The surface that the binder covered on this peptidylprolyl isomerase from Fibrella was built mostly from loops, with a patch of aromatic and aliphatic side chains in the middle and charged groups around the rim. The binder was a helical miniprotein of 67 residues. All the structures and binding effects described here were computed, and none was measured.

Target sequence: MYLPDGTIHEIDSSETIIDVGGNATLVLMYSRVTNNNVVYTDSTAILEIQSLYRMLKNGYNFHDLAVKYSQDPGSYKSGGTLKPSTTDDYVPEFRSAVLALTKDGISRPFKTDFGYHIVQLVGVKEGLYTARHILLRVD

Starting binder: MRLLRLLLRSLSGVIFLAQLERVYLREGLAEARRRFEEQLREIGEPLSEAVEEEFQRIIREIRRRAQ

Here is the predicted structure of the unmutated complex.
């Protein structure tokens, strides 16, 4: 299913709006903002992000995994790549993970208020960090 | 404006809002609007009255924090 603006929206299950107070984000994720439509609990996200981490350690391409699995609508299309940043704009857990890495280093899985992440430091140039990440949402 | 709402509740969205705030304070409303509309195109969110209201709400919050 495609929107007029060219964004791909795939509905793999019935769009059922369940008003349980604050689950509107769940319906939006079913609207195919990213390529991964899975709705995770904390425990299922942990299992999946650990599986992705093992795939990365076994040489799977970070870009391809981010395009396929990341649920960050602002970066998944770019292989998880975020705009260059001094890191002051990162949420604390994400900032700490990036600052602990060397160039090309890949973090272990970690949690933020958005869900579970893996981040890779692509590089630092003139004080600006370029990082890429995979997010599995639990929010 | 489902795409914008989802973006703003994501890591990329938090980063974008912080960068938009700096653009607004340094370069003014017109440049902030240009950057906001660029972000809308990147995620595929069409312009609408609801989206415009959200932009205005963001700008009001920036002004409030700058006081």
């Amino acid at each position: 299913m495609y929107l007029p603006d060219g964004t791909i929206h795939e509905i793999d299950s019935s769009e059922t709006i369940i008003d349980v107070g604050g689950n509107a984000t769940l319906v939006l994720m079913y609207s195919r903002v990213t390529n991964n439509n899975v709705v995770y609990t904390d425990s299922t996200a942990i299992l999946e992000i650990q599986s992705l981490y093992r795939m990365l350690k076994n040489g799977y391409n970070f870009h391809d995994l981010a395009v396929k699995y990341s649920q960050d609508p602002g970066s998944y299309k770019s292989g998880g790549t975020l705009k260059p940043s001094t890191t002051d704009d990162y949420v604390p857990e994400f900032r700490s993970a990036v600052l602990a890495l060397t160039k090309d280093g890949i973090s272990r899985p970690f949690k933020t208020d958005f869900g579970y992440h893996i981040v890779q430091l692509v590089g630092v140039k003139e004080g600006l960090y370029t990082a890429r990440h995979i997010l599995l949402r639990v929010d | 404006m489902r795409l914008l709402r989802l973006l703003l509740r994501s890591l990329s969205g938090v980063i974008f809002l912080a960068q938009l705030e700096r653009v607004y304070l340094r370069e003014g409303l017109a440049e902030a609007r240009r950057r906001f509309e660029e972000q809308l195109r990147e995620i595929g969110e069409p312009l609408s009255e609801a989206v415009e209201e959200e932009f205005q709400r963001i700008i009001r919050e920036i002004r409030r924090r700058a006081q």

In the starting model, the binder's first helix laid Leu3 and Leu6 against target Val33, and Leu7 against Pro73. In the following loop, Arg9 made a backbone hydrogen bond to target Arg137, and Ser10 hydrogen-bonded to Asp72. The second helix contributed Leu11, among the target's aromatic rings, and Ser12, also bonded to Asp72, followed by Val14, Ile15, Ala18 and Arg22. Binder Glu42 reached target Lys83 from the third helix. Each step mutated the best design so far, the incumbent, and was compared with it.

The first step, S10R, made predicted affinity fall sharply. The serine's hydrogen bond to target Asp72 gave way to a model with no reliable placement of the binder. Arginine could in principle pair with aspartate, but it was probably too long for a spot within a hydroxyl's reach of it.

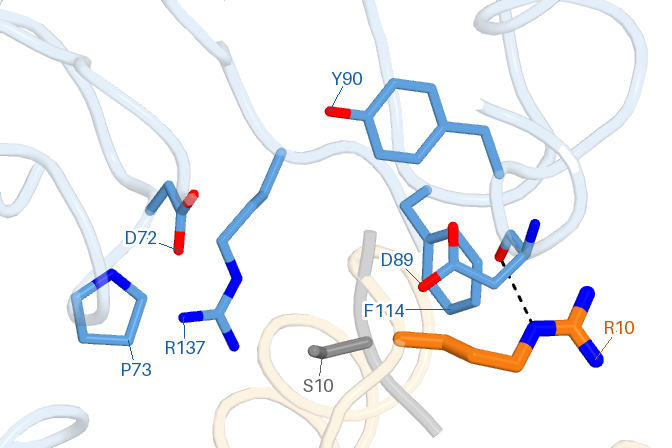
S10R near target Asp72, Phe114 and Arg137, with the old side chain in gray, the new one in orange and target residues in blue. Dashes in these pictures mark polar contacts in a single prediction; only those that persist from model to model count as bonds in the text.

S10D+S12R+R22D was predicted to be very harmful as well. It removed both serine hydroxyls from target Asp72 and replaced the arginine that had formed a salt bridge with Asp89, and the binding mode became uncertain. The new aspartates may have been repelled by those target acids, though no single mutation could be blamed.

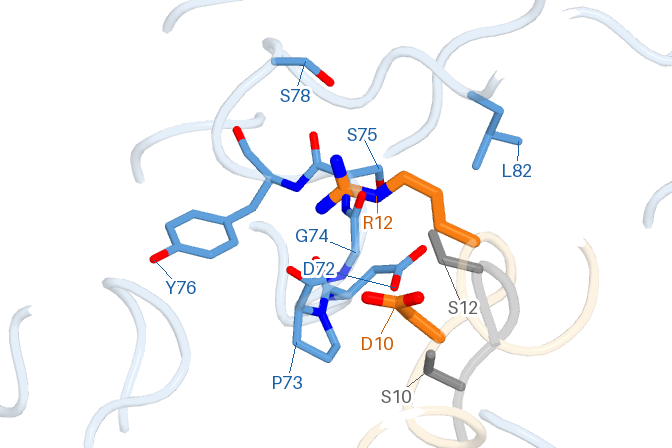
S10D and S12R laid onto the incumbent's pose, near target Asp72, Gly74 and Ser75.

With S12W, the modelled interaction got much weaker. Ser12 had bonded to target Asp72 while sitting against Gly74, whereas the tryptophan variant found no convincing pose. Such a close approach to the target's backbone presumably left no room for an indole.

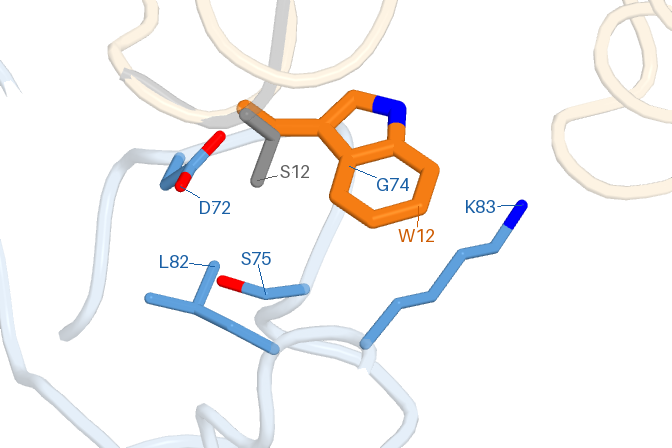
S12W superimposed on the incumbent's pose, beside target Asp72, Gly74 and Leu82.

S12K also brought a large decrease in predicted affinity, and again the binder could not be placed with confidence. A flexible chain with a charge complementary to target Asp72 did not substitute for serine, which suggested that geometry mattered more than charge.

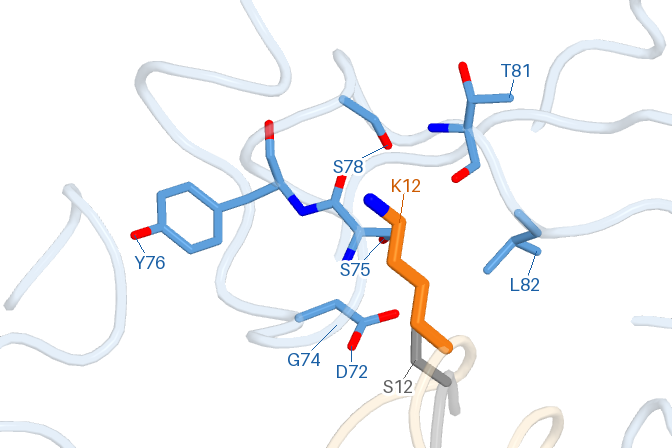
S12K laid onto the incumbent's pose, with target Asp72, Gly74 and Ser75.

L3N+S12H+G44R was expected to hurt badly. It put a polar group where Leu3 had touched target Val33, a ring in place of the Ser12 hydroxyl, and an arginine at a loop position with no steady target contact. No dependable complex emerged. The earlier substitutions made His12 the natural suspect, but it was not tested alone.

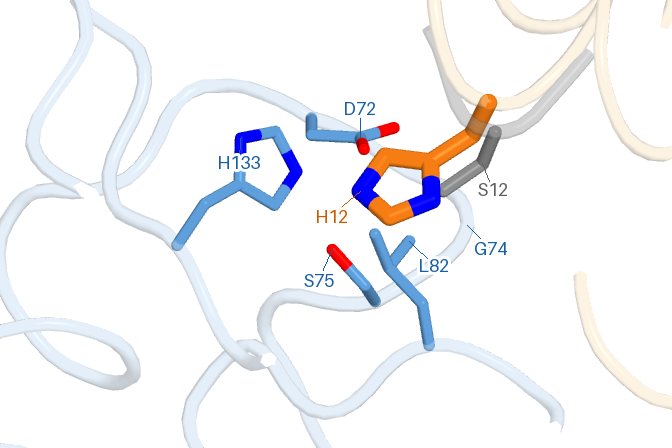
S12H, from the triple mutant, laid onto the incumbent's pose near target Asp72, Gly74 and Ser75.

L3K was predicted to be harmless, though no improvement, so the starting design remained the incumbent. Lysine rested on target Val33 as leucine had, probably using the hydrocarbon part of its side chain while leaving the charge in solvent.

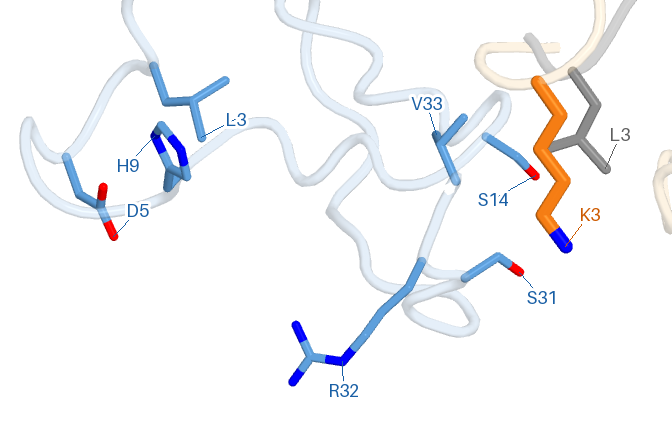
L3K beside target Arg32 and Val33.

Predicted affinity decreased with S10Y. Tyrosine kept a hydroxyl, but carried it on a long, rigid ring, and the pose anchored by serine's bond to target Asp72 was no longer well defined. As with arginine, size was the likely problem.

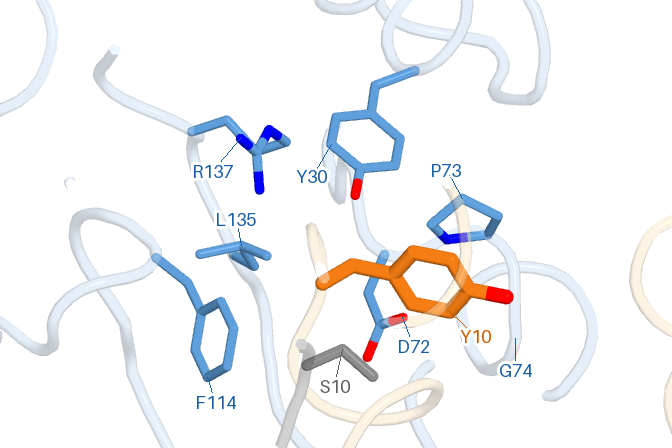
S10Y among target Asp72, Pro73, Phe114 and Arg137.

L3I produced a large increase in predicted affinity and became the incumbent. Isoleucine kept the contact with target Val33, and binder Leu6 now also lay against Arg137. The branch nearer the backbone may have seated the first helix a little differently, although these modest changes hardly explained the size of the gain.

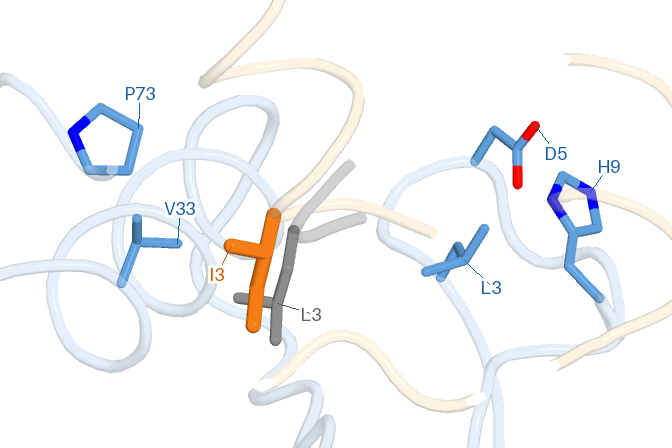
L3I next to target Val33 and Pro73.

On that background, L7Y made the modelled interaction much weaker. Tyrosine extended leucine's contact with target Pro73 to Gly74, but other interactions disappeared: Ile3 left Val33, Arg9 lost the salt bridge it had been making with Asp139, and Ser12 lost a backbone hydrogen bond to Asp72. The local gain seemed to come at the cost of the fit elsewhere.

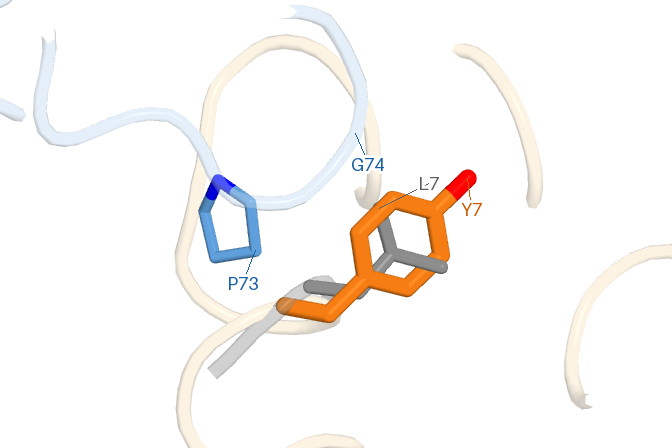
L7Y against target Pro73 and Gly74.

Predicted affinity fell steeply with S12G. Ser12 had held target Asp72 through both backbone and side chain and had touched Gly74; with glycine, the pose was unreliable. Smallness alone was therefore insufficient. The hydroxyl probably mattered in itself, and glycine may also have loosened the start of the helix.

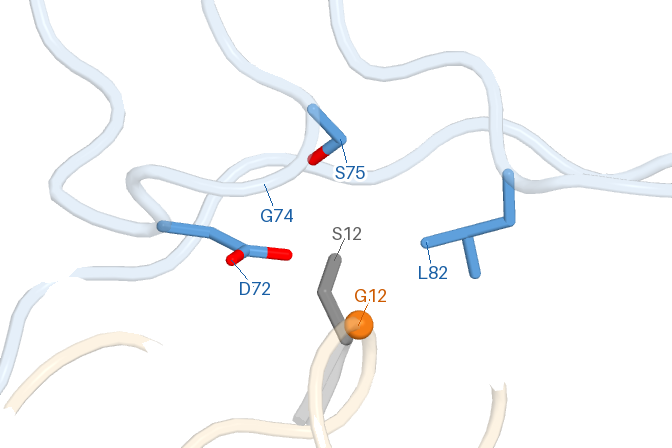
S12G beside target Asp72, Gly74 and Ser75.

L6F was predicted to be strongly harmful. Leucine had fitted among target Val33, Pro73 and Arg137, and the phenylalanine variant had no trustworthy binding mode. The ring may have been hard to accommodate as the first helix then sat.

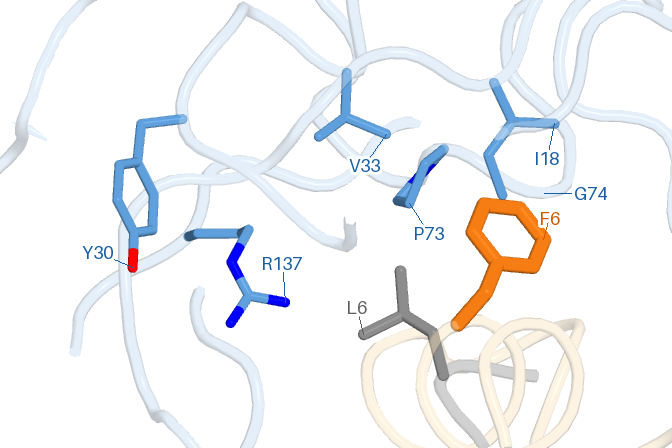
L6F near target Val33, Pro73 and Arg137.

L7F+V14A+E42D was expected to help, and all three mutations passed into the new incumbent. Phe7 covered target Pro73 and Gly74, Ala14 still touched Phe114, and Asp42 gave up the salt bridge to Lys83 and only grazed Lys77. Binder Leu6 gained a backbone hydrogen bond to Arg137 while leaving Pro73, and Arg9 lost its pairing with Asp139. A flat ring suits a proline and glycine surface, but tyrosine had made the same contacts and fared poorly. Either its hydroxyl had been the trouble or the accompanying mutations made the difference here.

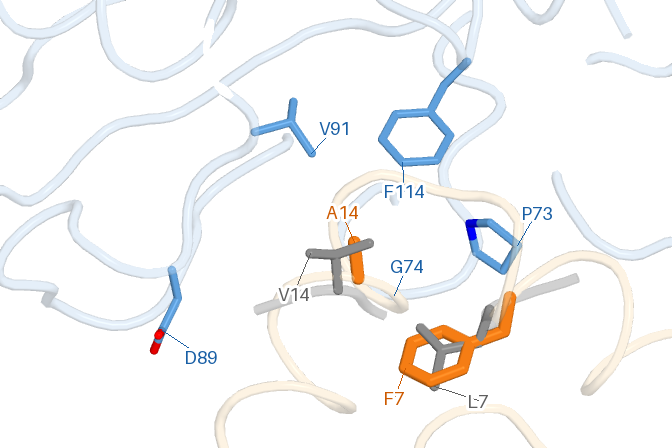
L7F and V14A, with target Pro73, Gly74 and Phe114.

S12G, repeated on this incumbent, again caused a large drop in predicted affinity. The serine's bonds to target Asp72 and its contact with Gly74 were replaced by an uncertain pose, so the dependence on Ser12 had survived the surrounding changes.

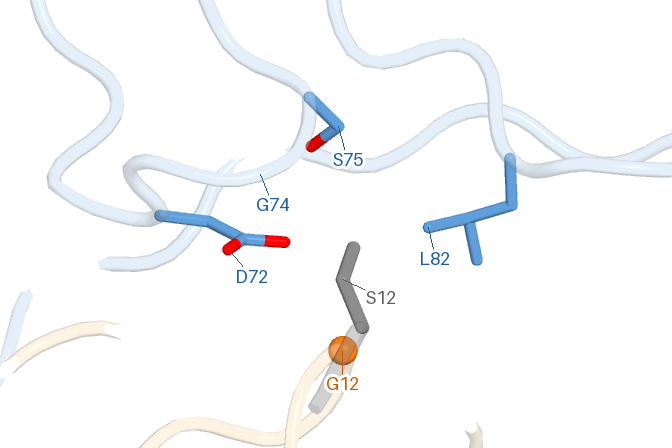
S12G in the updated binder, near target Asp72, Gly74 and Leu82.

L6F was also tried again, and this time predicted affinity was essentially unchanged; Leu6 was retained. Phenylalanine kept the Val33 contact and the backbone bond to Arg137, and added packing against target Pro73 and Arg137 without apparent benefit. The contrast with its earlier result suggested that the room available here depended on the rest of the binder.

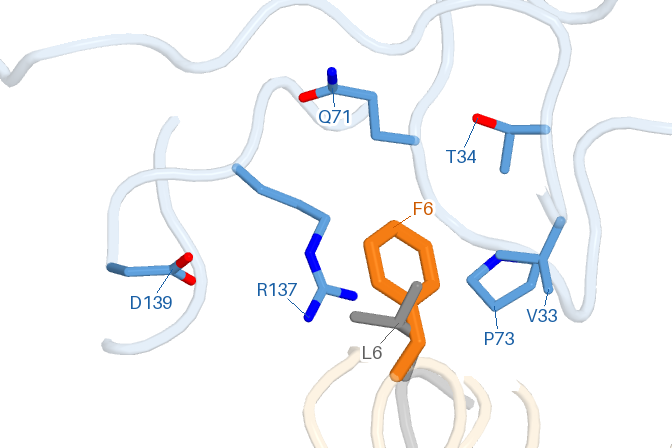
L6F in the updated binder, among target Val33, Pro73 and Arg137.

The modelled interaction got weaker with L6Q+R9Y+A14F. Gln6 still touched target Val33, Phe14 still touched Phe114, and the backbone bonds from positions 6 and 9 to Arg137 persisted. Tyr9 even removed the close approach of like charges between binder Arg9 and target Arg137. The contacts did not explain the loss, nor point to one mutation.

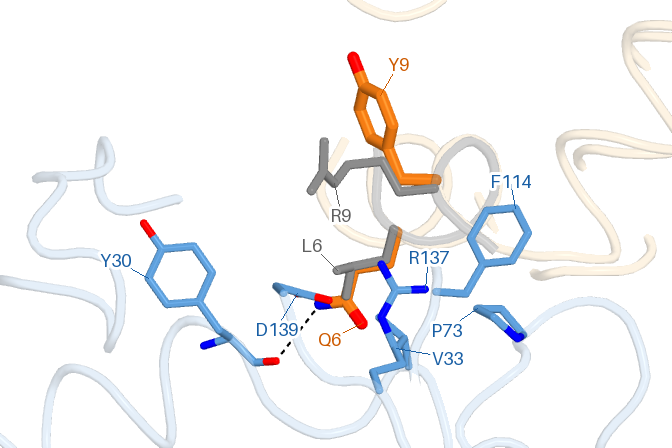
L6Q and R9Y near target Val33, Arg137 and Asp139.

L11P was predicted to be harmful. Proline kept leucine's contacts with target Phe94, Phe114 and His133 and added His117, while binder Arg9 reached Phe114 and Gln39 bonded to Lys83. However, Ser12 lost its backbone bond to Asp72, and Ala14 came away from Phe114. Proline's constrained backbone may have disturbed the neighboring serine enough to outweigh the additions.

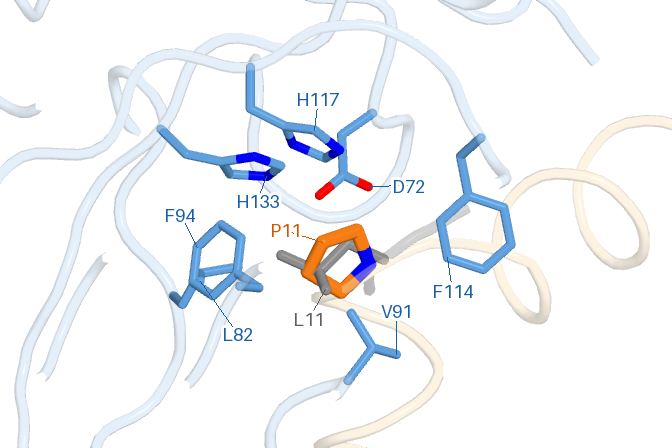
L11P among target Phe94, Phe114, His117 and His133.

M1K+S10D+L11N made predicted affinity fall a long way, leaving no credible pose. Met1 had made no steady target contact, but Ser10 had bonded to target Asp72 and Leu11 had occupied the aromatic pocket. An acid beside Asp72 was a plausible cause, although the effect of Asn11 could not be separated from it.

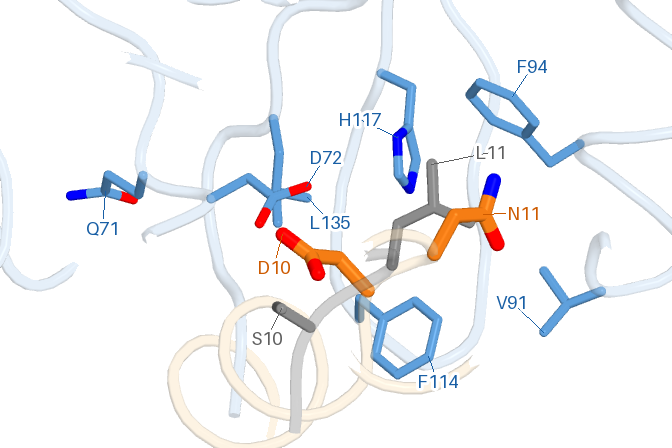
L11N and S10D laid onto the incumbent's pose, near target Asp72, Phe94 and Phe114.

I15Q was expected to hurt considerably. Isoleucine had packed against target Leu82, Asp89 and Tyr90. Glutamine retained only Asp89 from that set and gained a hydrogen bond to the Lys83 backbone, which apparently did not repay the lost hydrophobic packing.

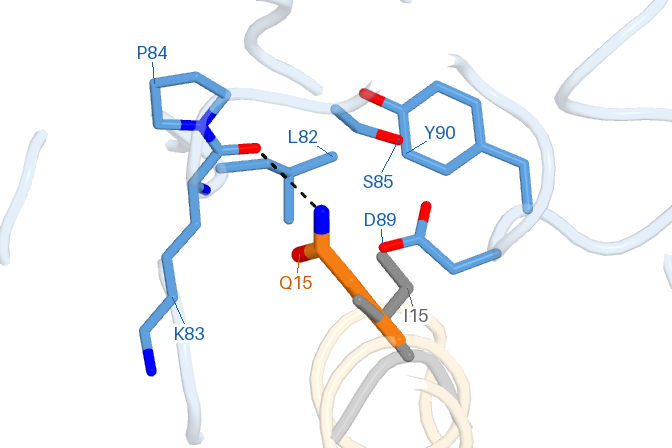
I15Q with target Leu82, Lys83, Asp89 and Tyr90.

With L11Q, predicted affinity rose, and the variant took over as incumbent. Glutamine kept the contact with target Phe94, exchanged Phe114 and His133 for Leu82 and Tyr90, and hydrogen-bonded to the backbone of Asp89 and Val91. Binder Arg9 settled against Phe114 as Ala14 left it, and recovered the salt bridge to Asp139. The pocket looked hydrophobic, but its wall offered polar main-chain groups, and glutamine seemed to have the reach to satisfy them while still packing.

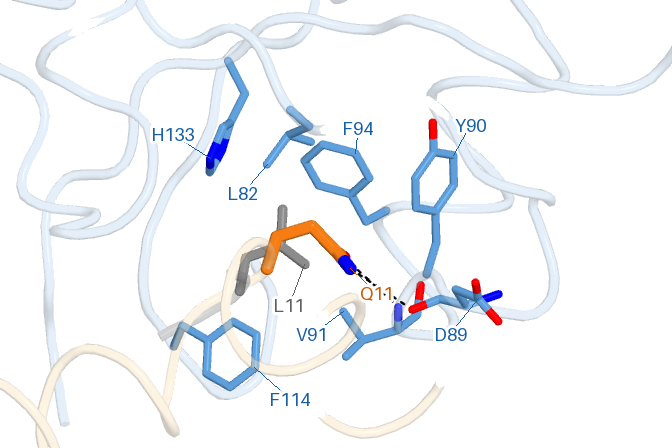
L11Q among target Leu82, Asp89, Tyr90, Val91 and Phe94.

The best design overall carried L3I+L7F+L11Q+V14A+E42D. Its interface was modelled with confidence, and its predicted affinity was far above that of the starting binder.

Final binder: MRILRLFLRSQSGAIFLAQLERVYLREGLAEARRRFEEQLRDIGEPLSEAVEEEFQRIIREIRRRAQ

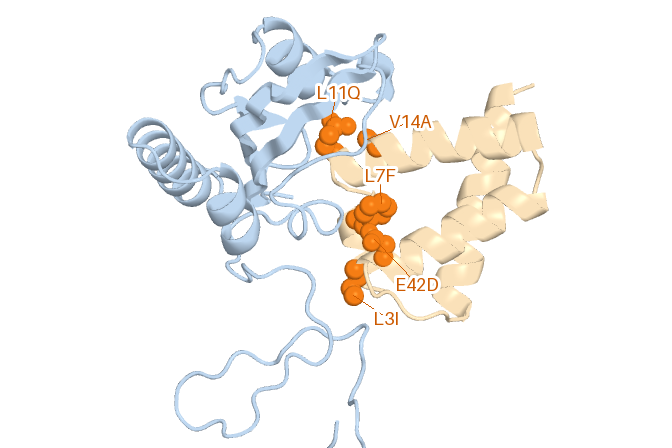
The final complex, with the target in pale blue, the binder in pale orange and the side chains that differ from the start as orange spheres.

For this target, the predictions favor serines at binder positions 10 and 12, both bonded to Asp72, with Ser12 also reaching Ser75. Between them, they favor a glutamine that packs in the pocket and bonds to the backbone of Asp89 and Val91, and at position 15 a hydrophobic side chain such as isoleucine over Leu82 and Tyr90. On one flank, the preferred model has Leu6 on Val33, Phe7 on Pro73 and Gly74, and backbone bonds from positions 6 and 9 to Arg137. Isoleucine is favored at position 3, though it made no steady contact in the final model. Arg9 and Arg22 pair with target Asp139 and Asp89, but neither was tested alone.

The predictions argue against bulky replacements for either serine, glycine at 12, proline at 11 and glutamine at 15, and call for caution with tyrosine at 7 or an acid near Asp72. Extra contacts alone did not raise predicted affinity, and the variants that lost a hydrogen bond to Asp72 consistently fared worse.